Side-chain choices in a minibinder against PurS

A proline, set in a loop between an asparagine and a valine, was the most distinctive residue of this site on the bacterial phosphoribosylformylglycinamidine synthase subunit PurS.

The target sequence: MWDVLVEVRLHPGIADPQGSTIERSLPTLGFEVVSNVRVGKAMRFSVEAPDEVAARATVEALSARVLANPVLEETIVTLAAAEPAPA

The starting minibinder, 93 residues long: SNDEEEEQLQKDLAILNFWLSDLVGQAKLVLDMAEGLPPEDVDYDDIMDLFEALYKQLLLVRKKFGDTEKKRKLIDEFERKILDIVEEFRRNQ

Predicted structure:
Amino acid sequence: MWDVLVEVRLHPGIADPQGSTIERSLPTLGFEVVSNVRVGKAMRFSVEAPDEVAARATVEALSARVLANPVLEETIVTLAAAEPAPA
Amino acid sequence: SNDEEEEQLQKDLAILNFWLSDLVGQAKLVLDMAEGLPPEDVDYDDIMDLFEALYKQLLLVRKKFGDTEKKRKLIDEFERKILDIVEEFRRNQ
């Protein structure tokens, strides 16, 4: 069992309306020194695989095909072996 | 074969639906943010710029993935959803 984190981020150069919305509100909230706000998604899930290579291959395929829109987004995959579920 | 092609098309449509739903969700968030502000704090041109960015992103998806009539029809349905959200914002001004 593997614990997975997939971070989904917009490609550089793709406009980020959500990031811009946050950024435009920051001066009135007292945070004028903040710029270049980019918003992404983080997804956490478990995958069953015999080893890390198999886990990574499965997660990278899922990420590239489904979790990220490849015209707009890229992904970063982090894996860790999960501790056995409590009895 | 036709069965394999139809099965792949249905998978492609499901994935496309997930991606388009995210774009519409972002448009809804823009609308919700604008509706949550005092009227004097709403900058109409700034909000319209955000909607335009989302609309351009939908057009990029259409250019890349609109290679069949069914995919284009699905994309057109989601385009309508974004435009309806934009019209709702405009009516509330």
């Amino acid at each position: 069992m593997w614990d997975v984190l997939v971070e989904v981020r917009l490609h550089p150069g793709i406009a980020d309306p959500q990031g811009s919305t946050i950024e435009r509100s920051l001066p009135t909230l007292g945070f004028e020194v903040v710029s270049n706000v980019r918003v992404g998604k983080a997804m956490r899930f478990s995958v069953e695989a015999p080893d890390e290579v198999a886990a990574r291959a499965t997660v990278e395929a899922l990420s590239a095909r489904v979790l990220a829109n490849p015209v707009l987004e890229e992904t970063i995959v982090t894996l860790a072996a999960a501790e056995p579920a409590p009895a | 074969s036709n069965d394999e092609e139809e099965e792949q098309l249905q998978k492609d449509l499901a994935i496309l639906n997930f991606w388009l739903s995210d774009l519409v969700g972002q448009a809804k968030l823009v609308l919700d943010m604008a509706e949550g502000l005092p009227p004097e704090d709403v900058d109409y041109d700034d909000i319209m710029d955000l909607f335009e960015a989302l609309y351009k992103q939908l057009l990029l998806v259409r250019k890349k993935f609109g290679d069949t009539e069914k995919k284009r029809k699905l994309i057109d349905e989601f385009e309508r959803k974004i435009l309806d959200i934009v019209e709702e914002f405009r009516r509330n001004q």

That proline, target P70, lay against W19 from the binder's first helix and F65 from its second. Elsewhere the binder covered a target helix bearing P17, T21 and R24, and binder D22 paired with target K41. All structures and binding effects here were computed, and confirming them would take experiments. Each variant was built on and compared with the reference, the best design so far, which at first was the starting sequence.

1. The substitution I47V, in the second helix, left predicted affinity about the same. Neither isoleucine nor the smaller valine kept a steady contact with the target, so the missing carbon probably mattered little. The reference stayed as it was.

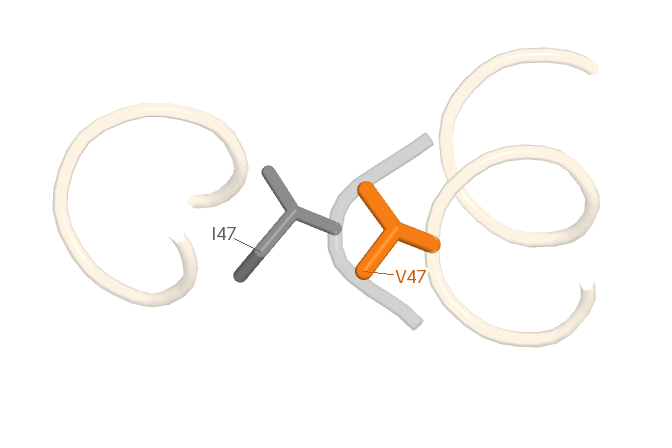
The I47V site, with the old side chain gray and the new one orange; target residues, blue in other close-ups, were too distant to be drawn. Only one of the repeated predictions is pictured each time, with dashes for its possible hydrogen bonds; the discussion ignores those that don't recur across predictions.

2. D46Y, also in the second helix, performed on a par with the reference in silico and was not kept. Aspartate had rested against target R24 and formed a salt bridge with it. Tyrosine retained the packing and hydrogen-bonded to the backbone of target S20, while binder D43 took over the salt bridge and binder Q57 reached target I14. These gains may have offset the lost charge.

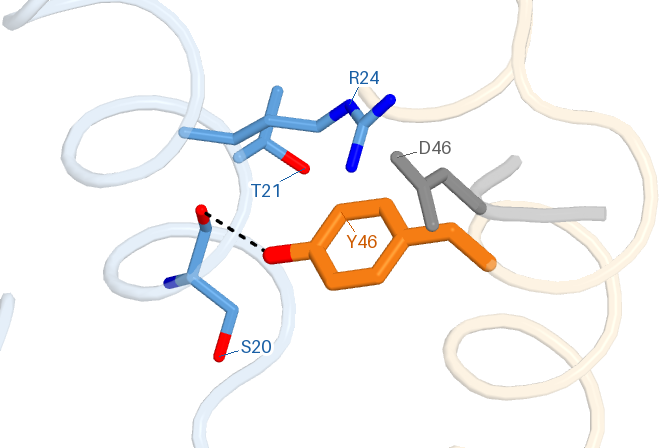
D46Y, with target S20, T21 and R24.

3. With L29A in the first helix and F65M in the second, predicted affinity fell. Binder L29 had only grazed target Q18, whereas F65 had lain against target P70 and V71. The variant could not be placed reliably on the target and was dropped. Losing a flat ring against that nonpolar loop was a plausible cause, but the effects of the two substitutions could not be separated.

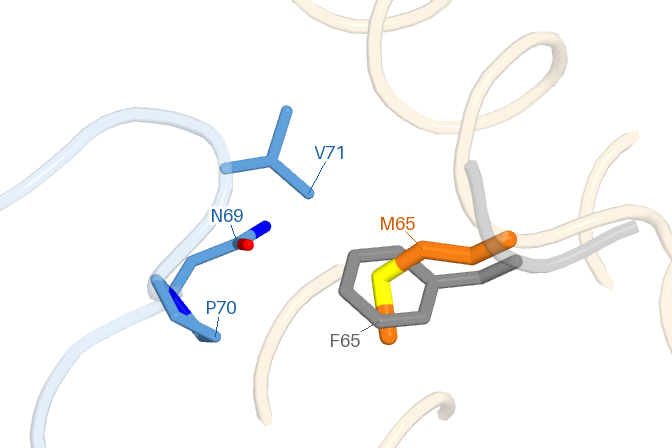
F65M, with target N69, P70 and V71.

4. The variant carrying F18N, in the first helix, underperformed in silico and was set aside. Phenylalanine had covered target V66, and no dependable bound structure emerged with asparagine. A small polar amide was presumably a poor replacement for a large hydrophobic ring beside a valine.

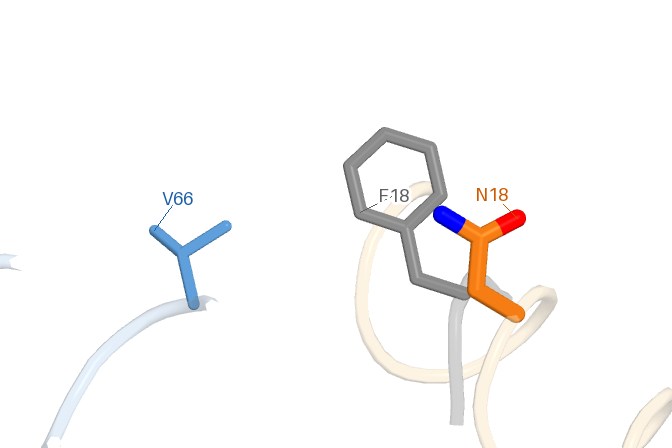
F18N, with target V66.

5. L54F, in the second helix, made no appreciable difference to predicted affinity. Leucine and phenylalanine both sat against target P17, and binder Q57 picked up a contact with target I14. The proline seemed to accept either hydrophobic partner, and leucine remained in the reference.

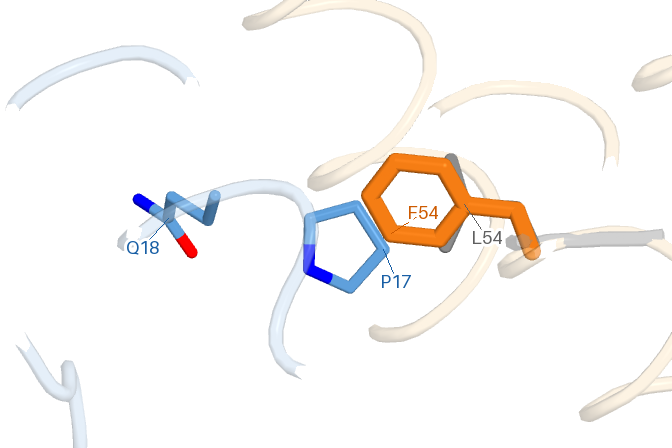
L54F, with target P17 and Q18.

6. After Q57M, a turn further along, predicted affinity held steady. Glutamine had hydrogen-bonded to the backbone of target A15 and touched L72. Methionine gave up that bond but nestled among target L10, I14, P17 and L72, and binder L60 also met L72. Broader nonpolar contact apparently balanced the missing hydrogen bond. The substitution was not carried forward.

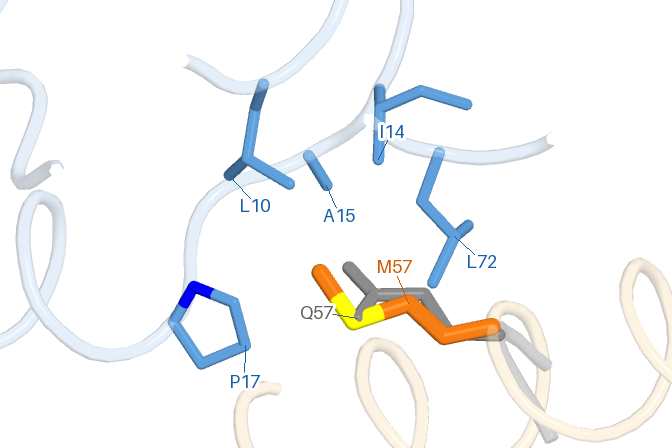
Q57M, with target L10, I14, A15, P17 and L72.

7. At the same position, Q57V underperformed the reference in silico. The modelled complex was too uncertain to show what replaced glutamine's contacts with target A15 and L72. Since methionine had been tolerated, reach may have mattered more than polarity: valine is short, and its branching near the backbone also suits helices less well. Glutamine stayed.

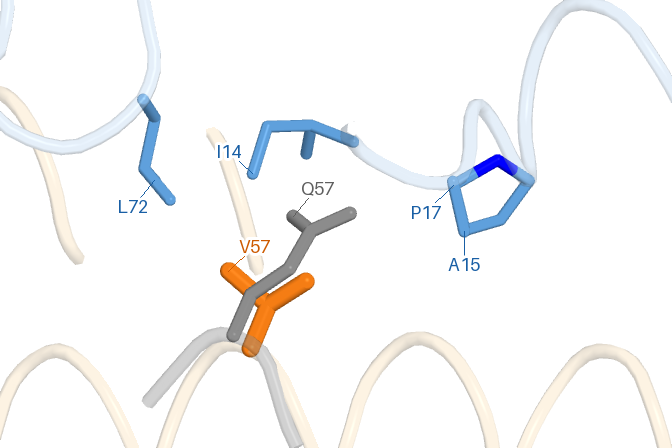
Q57V, with target I14, A15, P17 and L72.

8. When I47V and V61T were combined in the second helix, predicted affinity rose sharply. Position 47 still had no lasting target contact. Binder V61 had scarcely reached target N69, but threonine, similar in shape and carrying a hydroxyl, hydrogen-bonded to it. Binder Q57 and L60 also gained packing against target I14 and L72, respectively. Because I47V alone had been neutral, V61T most likely supplied the gain by giving the asparagine's amide a polar partner. Both substitutions entered the new reference.

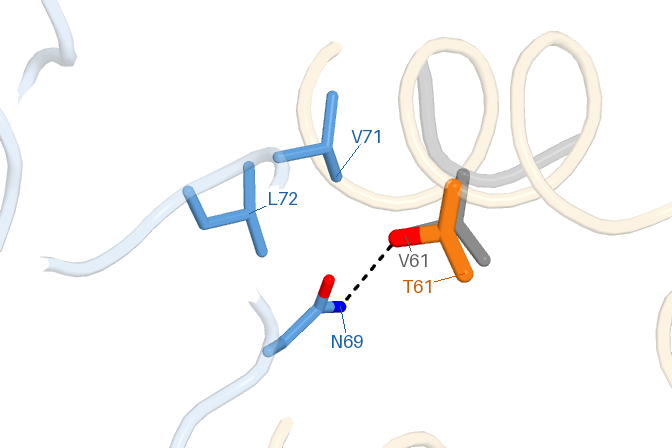
V61T, with target N69, V71 and L72.

9. L29D, in the first helix, roughly matched the new reference in silico and was not retained. Aspartate, like leucine before it, merely brushed target Q18. With so little contact in either case, even a new negative charge appeared to matter little.

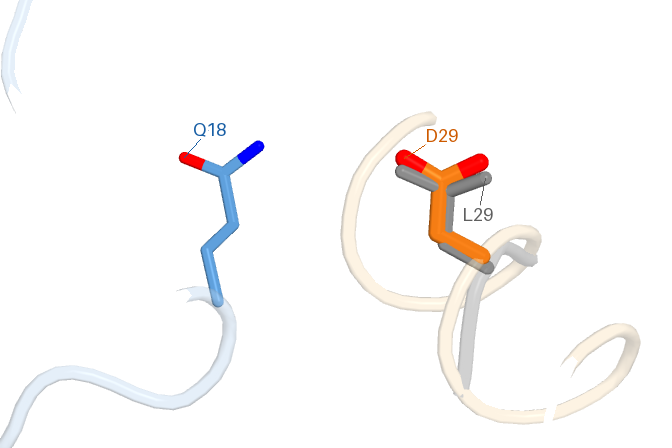
L29D, with target Q18.

10. Pairing Q26L in the first helix with Q57V in the second made predicted affinity fall steeply. Binder Q26 had lightly touched target P17 and Q18, while Q57 had lain against target I14 and L72 and bonded to the A15 backbone. No trustworthy bound arrangement emerged, and the pair was discarded. Q57V had already been unfavorable alone and probably contributed, but the share of Q26L remained unknown.

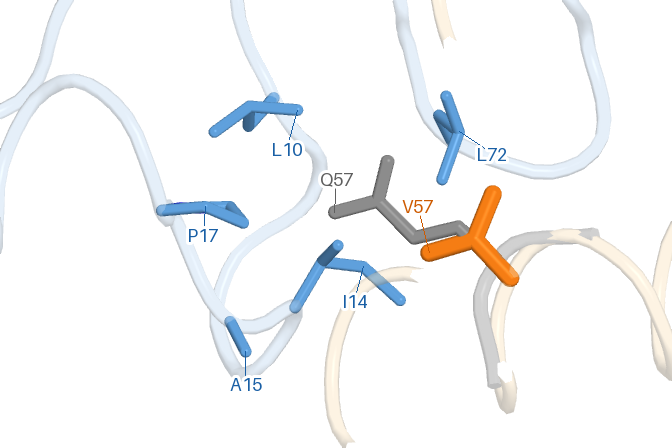
Q57V, with target L10, I14, A15, P17 and L72.

11. The first-helix pair W19L and D22E underperformed by a wide margin in silico. Tryptophan had spanned target A68, N69 and P70 and hydrogen-bonded to the V66 backbone, while aspartate had formed the salt bridge with target K41. The variant's placement was uncertain. Leucine lacks the broad indole ring and its NH donor, and glutamate holds its charge further out, so either substitution could have disturbed the fit. Neither was kept.

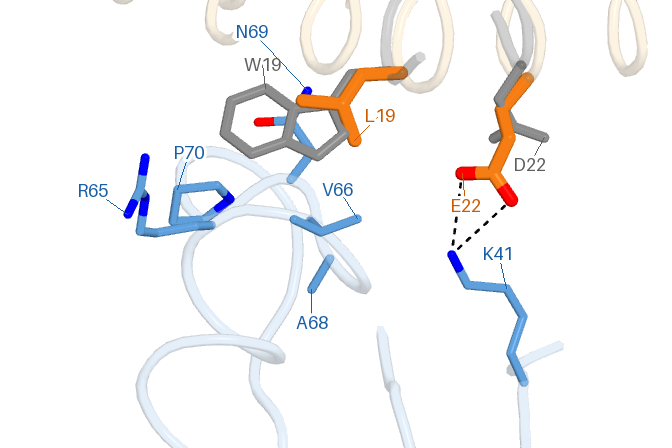
W19L and D22E, with target K41, R65, V66, A68, N69 and P70.

12. With D46E in the second helix, predicted affinity was essentially unchanged. Glutamate preserved both the packing and the salt bridge with target R24, and binder D41 added a backbone hydrogen bond with that residue. The long, flexible arginine could probably accommodate either acid. The reference kept aspartate.

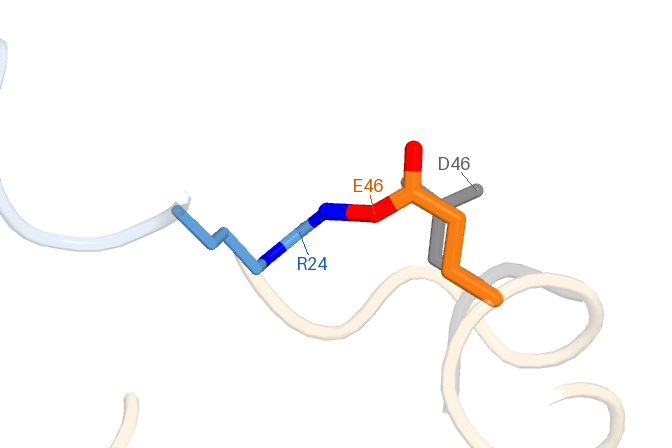
D46E, with target R24.

13. F18I in the first helix and F65V in the second together brought a large fall in predicted affinity and were not adopted. Position 18 only skimmed target V66, both in this reference and in the variant. Valine at 65 lost the ring's contacts with target P70 and V71, and binder A53 came away from target P17. The contacts suggested that valine was too short to reach the loop, although neither substitution was tested alone.

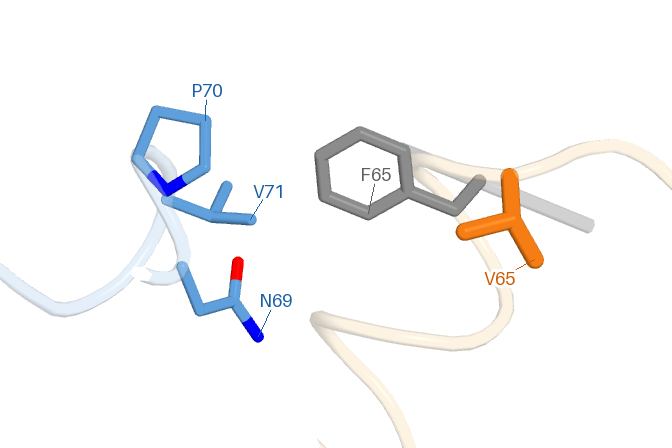
F65V, with target N69, P70 and V71.

14. L50S, in the second helix, outperformed the reference in silico and was carried forward. Leucine had rested on target P17 and serine did the same, so these contacts did not explain the gain. A small polar side chain may simply have been easier to accommodate near target S20, T21 and R24.

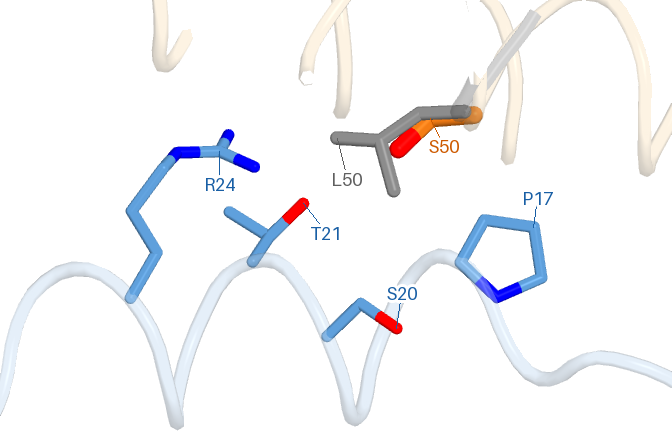
L50S, with target P17, S20, T21 and R24.

15. On that background, I15W in the first helix lowered predicted affinity. Isoleucine had leaned on target V66. Tryptophan kept that contact, hydrogen-bonded to the V66 backbone and reached target N69. However, binder W19 lost its own bond to that backbone and its packing against target A68 and P70. The tryptophans seemed to compete for one site, and new contacts from W19 to target L72 and from binder L37 to target R24 and S25 did not compensate. Isoleucine was retained.

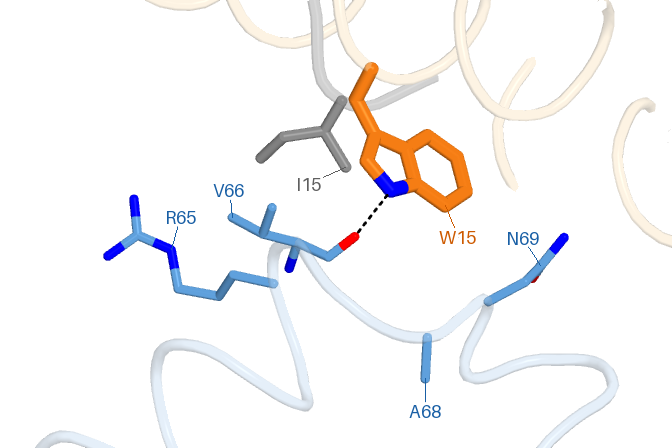
I15W, with target R65, V66, A68 and N69.

16. With L29F in the first helix, predicted affinity rose, and the variant became the reference. Leucine had by now settled against target Q18, and phenylalanine extended that contact to T21 and I22. In the binder's loop, L37 met target S25 and D41 hydrogen-bonded to target T28, although binder A53 lost contact with target P17. The larger ring probably helped by covering helix surface that neither leucine nor aspartate had reached.

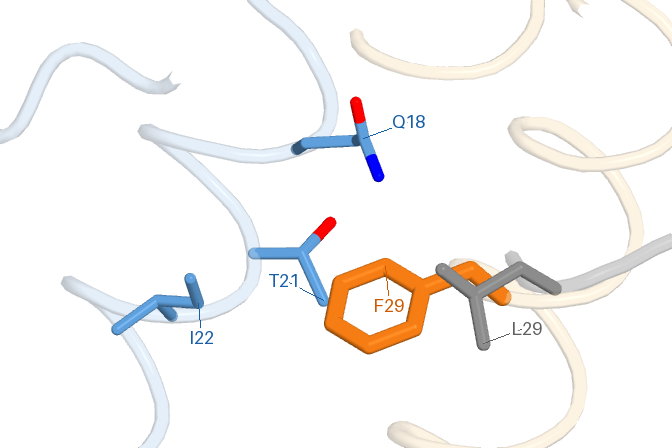
L29F, with target Q18, T21 and I22.

The best design overall carried L29F, I47V, L50S and V61T. It far outperformed the starting design in silico, and its interface was predicted with confidence.

Its sequence: SNDEEEEQLQKDLAILNFWLSDLVGQAKFVLDMAEGLPPEDVDYDDVMDSFEALYKQLLLTRKKFGDTEKKRKLIDEFERKILDIVEEFRRNQ

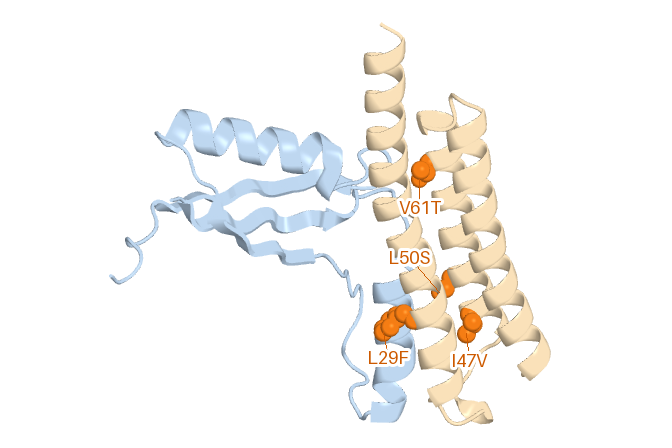
The whole final complex, with the target pale blue, the binder pale orange and the side chains that differed from the start as orange spheres.

What, then, did PurS want from a binder? Along the target's V66 to L72 stretch, the predictions favored aromatic packing joined to well-placed hydrogen bonds. The clearest case was threonine at binder position 61, facing target N69. Binder W19 and F65 covered the loop around target P70, and D22 supplied an acid for target K41, although these were only ever replaced in paired substitutions. Binder position 18 did better with a hydrophobic ring than with a small amide, and position 57 with a long side chain, glutamine or methionine, that could reach target I14 and L72.

Along the target's P17 to T28 helix, the predictions favored phenylalanine at binder position 29 and serine at 50, which hydrogen-bonded to target R24 in the final model. Binder position 54 accepted leucine or phenylalanine, and 46 accepted either acid or tyrosine. The choices to avoid, by these predictions, were valine at binder position 57, asparagine at 18, a tryptophan at 15 that could displace W19 and, less certainly, the removal of the rings at 19 and 65.